# Binding the helix and strand face of a DUF2188 protein

The binder covers a surface formed by a helix and a neighbouring strand of its target, a DUF2188 domain-containing protein from Mesorhizobium. All structures and binding effects described here come from computation rather than measurement.

Target sequence: MATVDDKTTGVRVERIDGQWAVQIFENGETTQHLFENEEFARNFAAGQRIRLNSPPIQPKHRQELPSDS

Starting minibinder, 92 residues: SIEELTRRLIEVFEKLAEILKDNPNAKPLVENFKAAVEKGLVRDAIPYAKFMKRYFKLEAIRSGDPKIVEEVEKYAEEVSKLLKELEKLANQ

The two are predicted to dock like this:
């Protein structure tokens, strides 16, 4: 019922068994790219966020503050 | 101009991705840079391109082929020159 709202769009970097996974959530689908290096994974994730027009997963404002405009 | 520099950077990155095409991440890396340029997000694209250069250089070494290393280093040097000029224009 509301499960789609949790996975609409986003990029997550996660450590998995000594590798760094960039997980991309897009339109209910998940894809993954593996890197041996945290820096590489985080930089790849930043590029994906630009492609997706997706903000970082952890927003600066924790309270869902409305934009001033 | 910014447009000329980004166009040339895309060309060089596409050559690097072809050289390293056996790496499944090579093409996605270039597509992310192209997407940033197409959206006009040049300031965000610069640090990403610096990362791409480092990534391609290390992957060339991992290949174990000195011809690949030499060819990638040549294109990486051109990337470095283009990024210096692009960064100057973007920081005006």
């Amino acid at each position: 019922m509301a499960t789609v709202d949790d996975k609409t769009t986003g990029v997550r970097v996660e450590r998995i068994d000594g590798q760094w996974a960039v997980q991309i959530f897009e339109n209910g689908e998940t894809t993954q790219h593996l890197f041996e290096n945290e820096e590489f994974a985080r930089n790849f994730a930043a590029g994906q966020r630009i492609r997706l027009n997706s903000p970082p997963i952890q927003p600066k404002h924790r309270q869902e503050l409305p934009s001033d405009s | 101009s910014i447009e000329e520099l980004t166009r040339r950077l895309i060309e060089v990155f596409e050559k690097l991705a072809e050289i390293l095409k056996d790496n499944p991440n090579a093409k996605p890396l270039v597509e992310n840079f192209k997407a940033a340029v197409e959206k006009g997000l040049v300031r965000d694209a610069i640090p990403y391109a610096k990362f791409m250069k480092r990534y391609f250089k290390l992957e060339a070494i991992r290949s174990g082929d000195p011809k690949i290393v030499e060819e990638v280093e040549k294109y990486a040097e051109e990337v470095s020159k283009l990024l210096k000029e692009l960064e100057k224009l973007a920081n005006q």

The target's strand presents H33, L34 and F35, and its helix presents E39, F40, N43, F44, G47, Q48, I50 and R51. The binder lays its second and third helices across them. Each trial edits the parent, meaning the best design so far, and is compared with it.

## Along the binder's second helix

Q: Trial 1. What do you predict L29M+A36M does to target engagement?

A: Engagement is probably stronger, and both edits are carried forward. Binder L29 rests against target F44, whereas M29 also reaches F35. Binder A36 only grazes target I50, whereas M36 lies against I50 and G47. The longer, flexible side chains plausibly fill spare room, though their contributions cannot be separated.

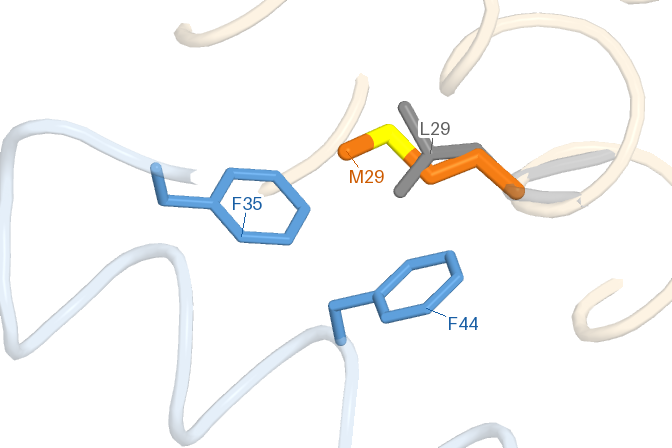
L29M beside target F35 and F44, with the old binder laid onto the new pose, the old side chain gray, the new one orange and target residues blue. Dashes in these pictures mark polar contacts in a single prediction; the discussion ignores those that don't recur across predictions.

Q: Trial 2. How does N32D+P47N+K57R affect affinity?

A: Predicted affinity increases, and this variant becomes the parent. Like N32, binder D32 touches target G47 and Q48 and hydrogen bonds to Q48, but its negative charge adds a salt bridge to R51. Binder K39 also gains a hydrogen bond to target N53. Binder positions 47 and 57 make no lasting contact before or after, so the bridge is a likely but unproven explanation.

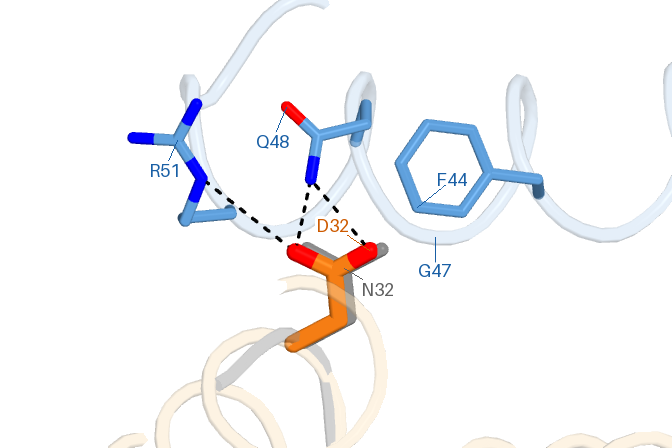
N32D with target F44, G47, Q48 and R51.

Q: Trial 3. Good or bad for binding: N23S+M29I?

A: Very bad, by prediction, so the parent stays. Binder loop position 23 has no stable contact in either form. Binder I29 keeps target F44 but loses methionine's contact with F35, perhaps because a branched side chain reaches less far. Elsewhere, binder A35 leaves target R51, and binder R54 meets target F40.

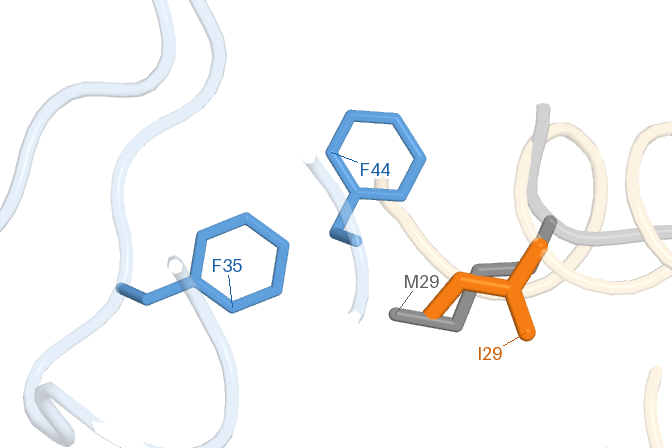
M29I with target F35 and F44.

Q: Trial 4. Would you expect P28F+Y48L to loosen the binder's hold?

A: Yes, the modelled hold is far looser, and the edits are dropped. In the parent, binder P28 sits against target H33 and F44, while binder Y48, on the third helix, covers target G47. The variant cannot be placed reliably, so its contacts offer no explanation.

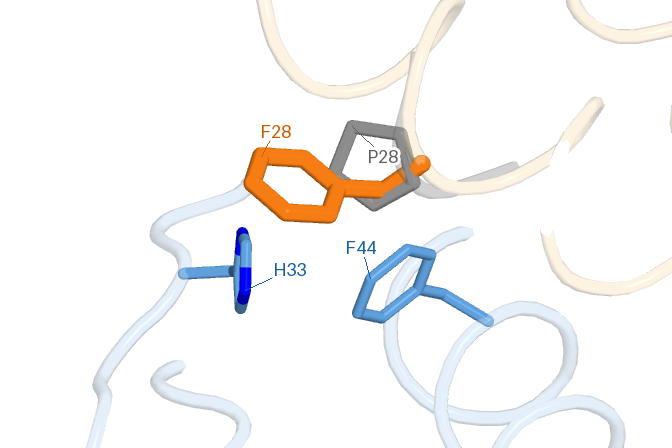
P28F with target H33 and F44.

Q: Trial 5. True or false: P28D+K39Y+R62K would outperform the parent in binding.

A: False, it is predicted to underperform badly and is set aside. Binder D28 keeps target F44 but loses H33, and binder N25 loses its hydrogen bond to the target's L34 backbone. Binder Y39 gives up lysine's hydrogen bonds to target N53 and the I50 backbone. Binder K62 forms a salt bridge with target E36, which R62 only brushes, but this apparently cannot offset the losses.

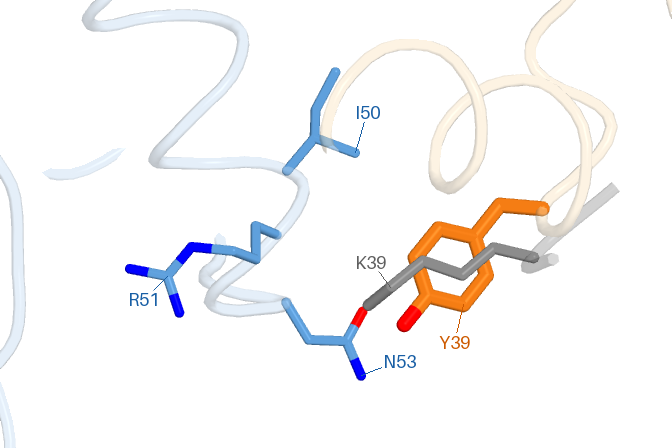
K39Y with target I50, R51 and N53.

## Around the target's phenylalanines

Q: Trial 6. What do you predict for target engagement with M29F+R62K?

A: Engagement is probably weaker, so the parent stands. Binder F29 touches target F35 and F44 as methionine does, and binder K62, like the arginine, hardly reaches target E36. However, binder F51 loses target F44, and binder K39 loses its bond to the target's I50 backbone. A rigid ring at position 29 may disturb the surrounding fit.

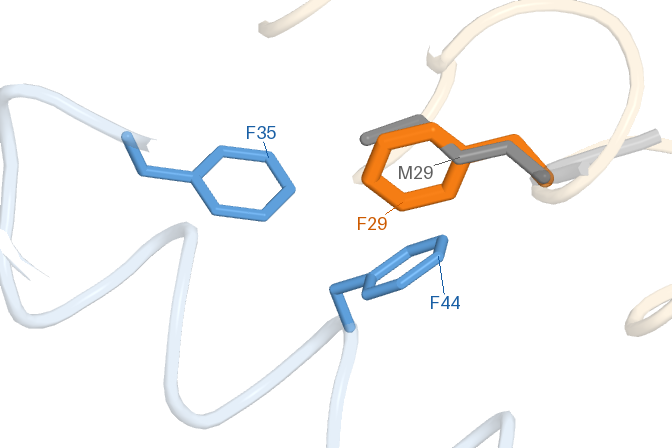
M29F with target F35 and F44.

Q: Trial 7. What is the effect of D32G+F51M on affinity?

A: There is no discernible effect on computed affinity, and the parent is retained. Binder G32 loses the salt bridge to target R51 and the hydrogen bond to Q48. On the third helix, binder M51 keeps target F40 and N43 but not F44. Binder K39 loses its hydrogen bonds, and binder D44 leaves target I50. New contacts may compensate: the binder's P28 backbone bonds to target Q48, and binder A35 and L41 settle against target I50.

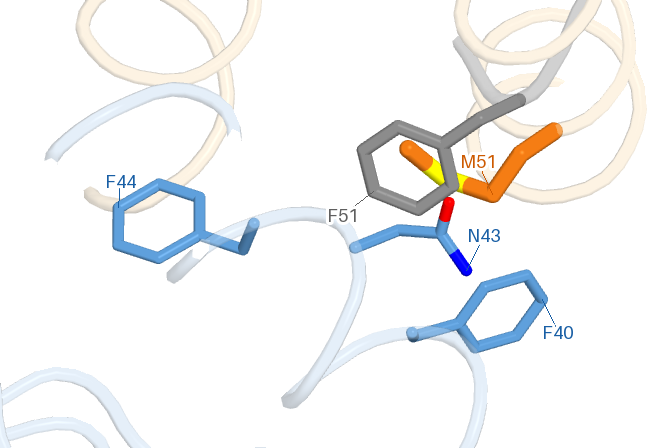
F51M with target F40, N43 and F44.

Q: Trial 8. Is M29Y+K39L good or bad for binding?

A: Bad, as modelled, and neither edit is kept. Binder Y29 holds on to target F44 but trades F35 for contact and a hydrogen bond with N43. Binder L39 touches target S54 in place of lysine's hydrogen bonds. Target F44 loses binder F51 and gains binder Y48, again suggesting that a ring at position 29 rearranges its neighbours.

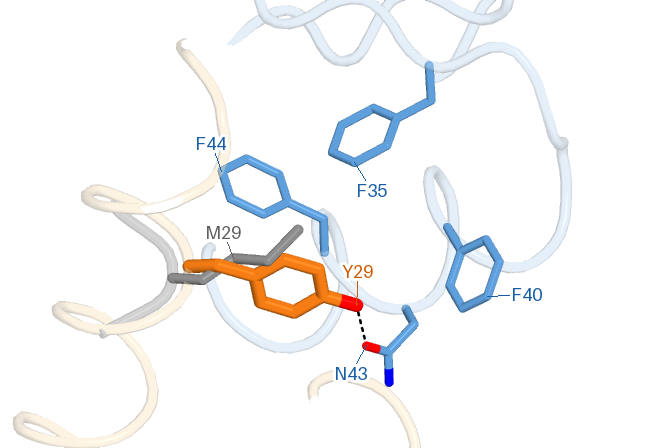
M29Y with target F35, F40, N43 and F44.

Q: Trial 9. Would Y48F+Y55V+R62Y loosen the hold on the target?

A: Yes, the predicted hold loosens greatly, so the parent stays. Along the parent's third helix, Y48 covers target G47, Y55 lies against target F35 and F40, and R62 skims target E36. No dependable arrangement emerges for the variant. Valine may be too short to replace the ring at 55, but that edit is not isolated.

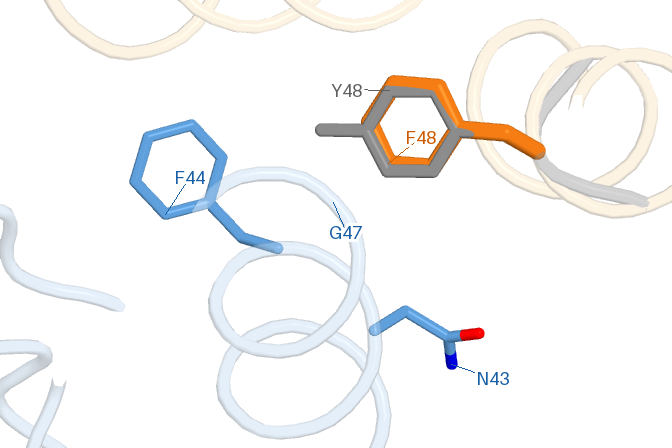
Y48F with target N43, F44 and G47, the variant laid onto the parent's pose.

Q: Trial 10. True or false: D32G+F51M+E70K would bind better than the parent.

A: False, the two are expected to roughly tie, and the parent remains. Binder position 70, on the fourth helix, makes no lasting contact with either charge. As in trial 7, binder G32 gives up its bonds to target Q48 and R51, and binder M51 loses target F44. The binder's P28 backbone again bonds to target Q48, and its A35 meets target I50, possibly balancing the losses.

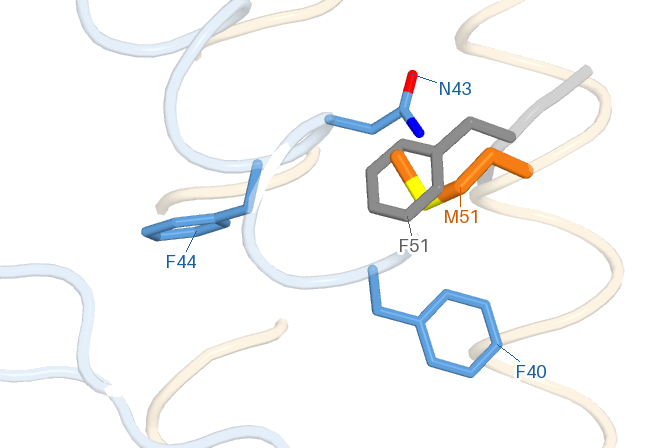
F51M with target F40, N43 and F44.

Q: Trial 11. What consequence do you predict F51I+Y55F has for engagement?

A: Engagement is probably much weaker, and the edits are discarded. Binder I51 keeps target F40 and N43 but exchanges F44 for E39. Binder F55 retains tyrosine's contacts with target F35 and F40, while binder K39 loses target N53. The tied variants also lose these F44 and N53 contacts, so the contacts do not explain so large a drop.

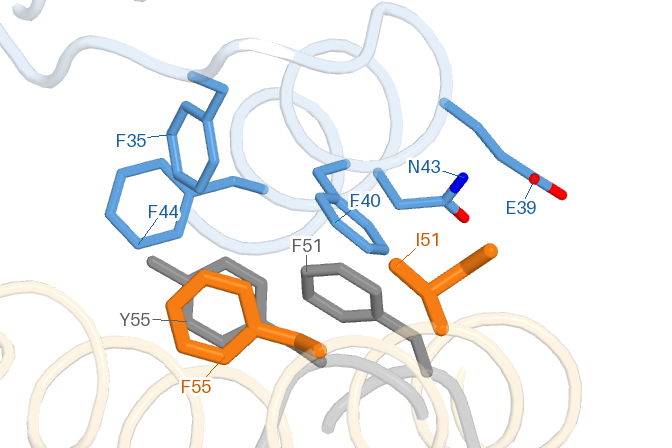
F51I+Y55F with target F35, E39, F40, N43 and F44.

## The target's strand and the near end of its helix

Q: Trial 12. How does N25L+D32S change affinity?

A: Predicted affinity decreases sharply, so the parent is unchanged. Binder N25 hydrogen bonds to target H33 and the L34 backbone. Leucine touches target H33, F35 and F44, but its side chain cannot make those bonds. Binder S32 bonds to target Q48 and the G47 backbone but lacks the R51 bridge. Binder P28 also loses target H33, and binder M29 loses target F35. Since the G32 variants tie without the bridge, disruption along the strand seems the likelier cause.

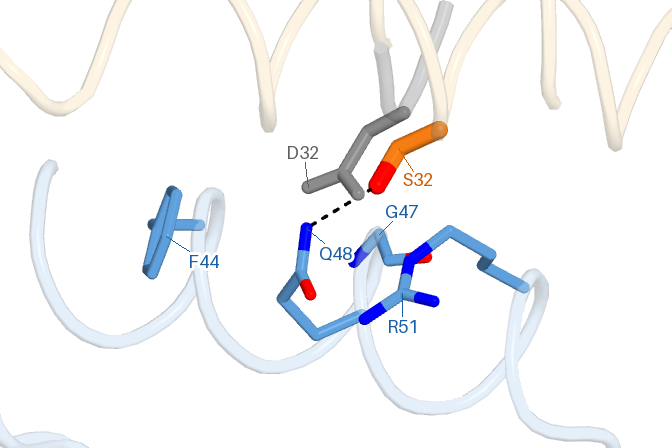
D32S with target F44, G47, Q48 and R51.

Q: Trial 13. Good or bad for binding: R54W+Y55V?

A: Very bad in the prediction, and both edits are dropped. In the parent, binder R54 forms a salt bridge with target E39, and binder Y55 covers target F35 and F40. The variant's placement is uncertain, but removing both the charge and the tyrosine ring plausibly undermines this end of the interface.

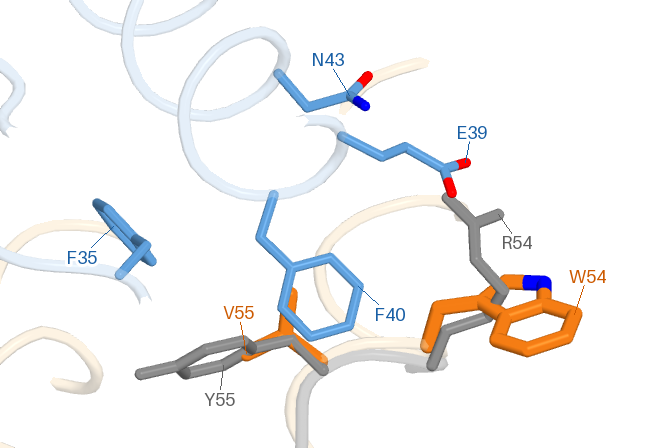
R54W+Y55V with target F35, E39, F40 and N43.

Q: Trial 14. Would you expect L41F+F51L+Y55H to loosen the hold?

A: Yes, the computed hold is much looser, so the parent stays. In the parent, loop residue L41 grazes target I50, while binder F51 and Y55 together cover target F35, F40, N43 and F44. The variant has no trustworthy bound structure. Smaller leucine and more polar histidine may cover this largely hydrophobic patch poorly.

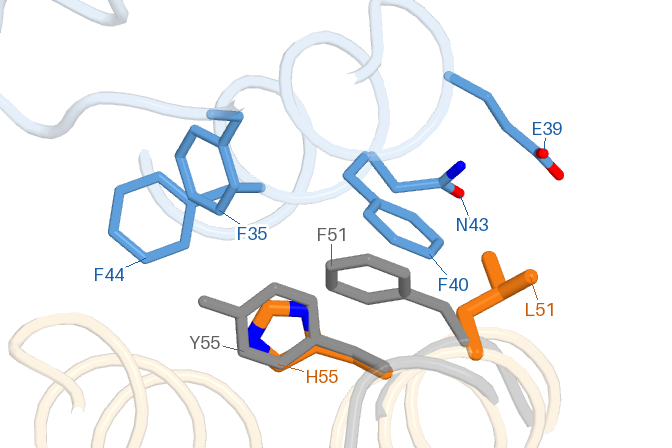
F51L+Y55H with target F35, E39, F40, N43 and F44, the variant laid onto the parent's pose.

## Toward the far end of the target's helix

Q: Trial 15. True or false: D44V+Y48E would outperform the parent in binding.

A: False, it is predicted to fall far short and is not kept. In the parent, binder D44 leans on target I50, and binder Y48 on target G47. The new contacts cannot be assigned with confidence. Glycine leaves a flat patch on a helix, which may suit a ring better than a charged glutamate.

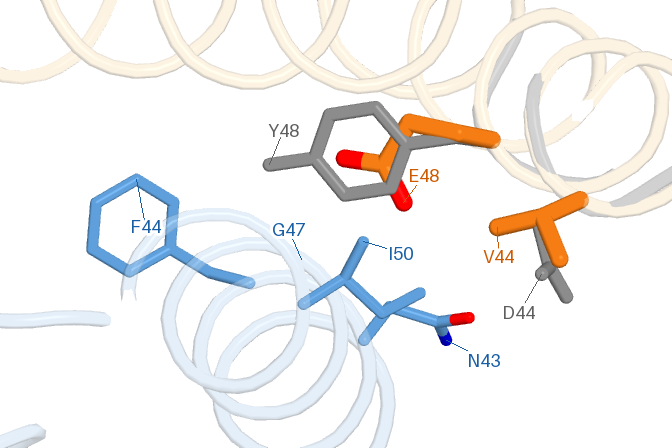
D44V+Y48E with target N43, F44, G47 and I50, the variant laid onto the parent's pose.

Q: Trial 16. What do you predict P28A+Y48S does to engagement?

A: Engagement is probably weaker, and the parent stands. Binder A28 keeps target F44 but loses proline's contact with H33. Binder S48 makes no lasting contact where tyrosine covers target G47. The smaller side chains likely bury less of the target.

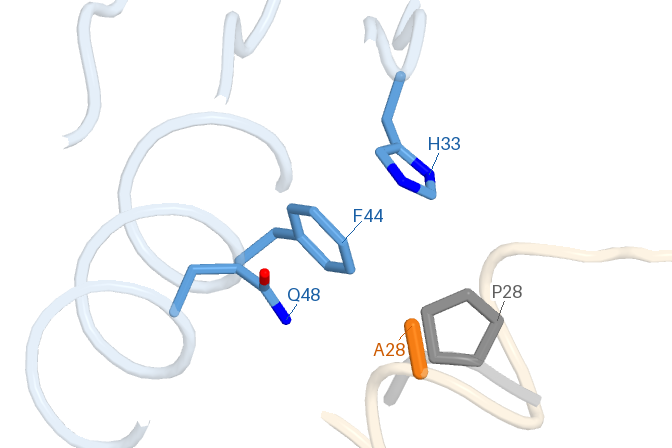
P28A with target H33, F44 and Q48.

Q: Trial 17. What effect does A35I+K39E have on affinity?

A: Predicted affinity increases, and both edits are kept. On the second helix, binder I35 rests against target R51, as alanine does. Binder E39 touches target S54, giving up lysine's hydrogen bonds to N53 and the I50 backbone. Isoleucine may bury more surface, and a negative charge may suit the surroundings of target R51, but the contacts alone do not explain the gain.

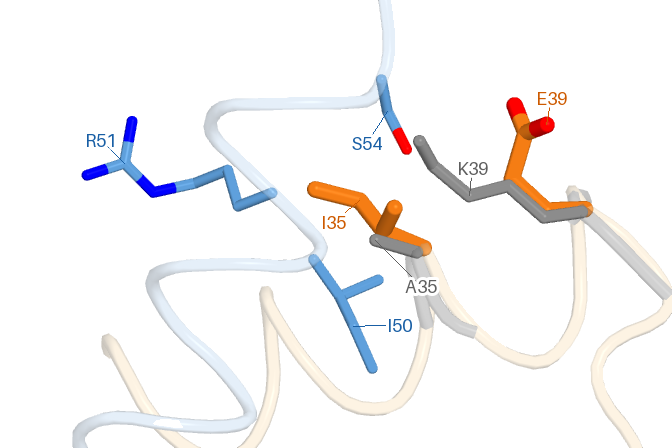
A35I+K39E with target I50, R51 and S54, the old binder laid onto the new pose.

## The whole interface

The best design overall comes from trial 17. It carries L29M+N32D+A35I+A36M+K39E+P47N+K57R, has a confidently modelled interface, and is predicted to bind far better than the starting design.

Final sequence: SIEELTRRLIEVFEKLAEILKDNPNAKPMVEDFKIMVEEGLVRDAINYAKFMKRYFRLEAIRSGDPKIVEEVEKYAEEVSKLLKELEKLANQ

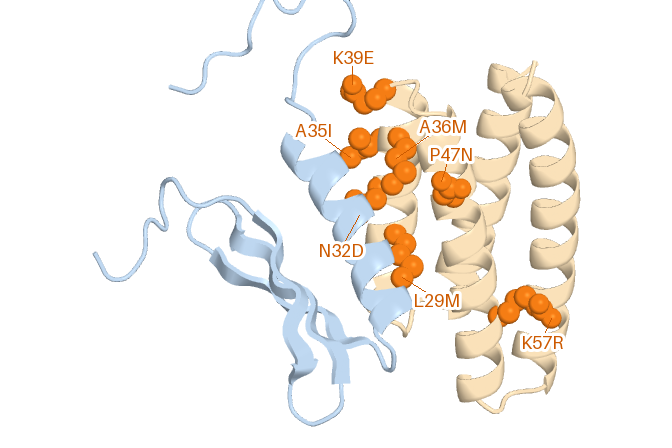
The final complex, with the target pale blue, the binder pale orange and side chains that differ from the start as orange spheres.

Because every trial combines edits, preferences at single positions are inferences. At the centre, the predictions favor hydrophobic cover for target F35, F40 and F44, supplied by the binder's flexible M29 and aromatic F51 and Y55, with P28 and L58 alongside. They also favor the ring of binder Y48 over target G47, and the long side chain of binder M36 against target I50.

Around the rim, they favor matched polar partners: binder N25 for the target's L34 backbone, binder R54 and R62 for target E39 and E36, and binder D32 for target Q48 and R51, with hydrophobic I35 and acidic E39 further along the same binder helix. The paired edits D32G+F51M are tolerated without predicted gain.

The predictions disfavor binders with isoleucine or an aromatic ring at 29, leucine at 25, isoleucine or leucine at 51, or any of the tested replacements for P28, Y48 and Y55.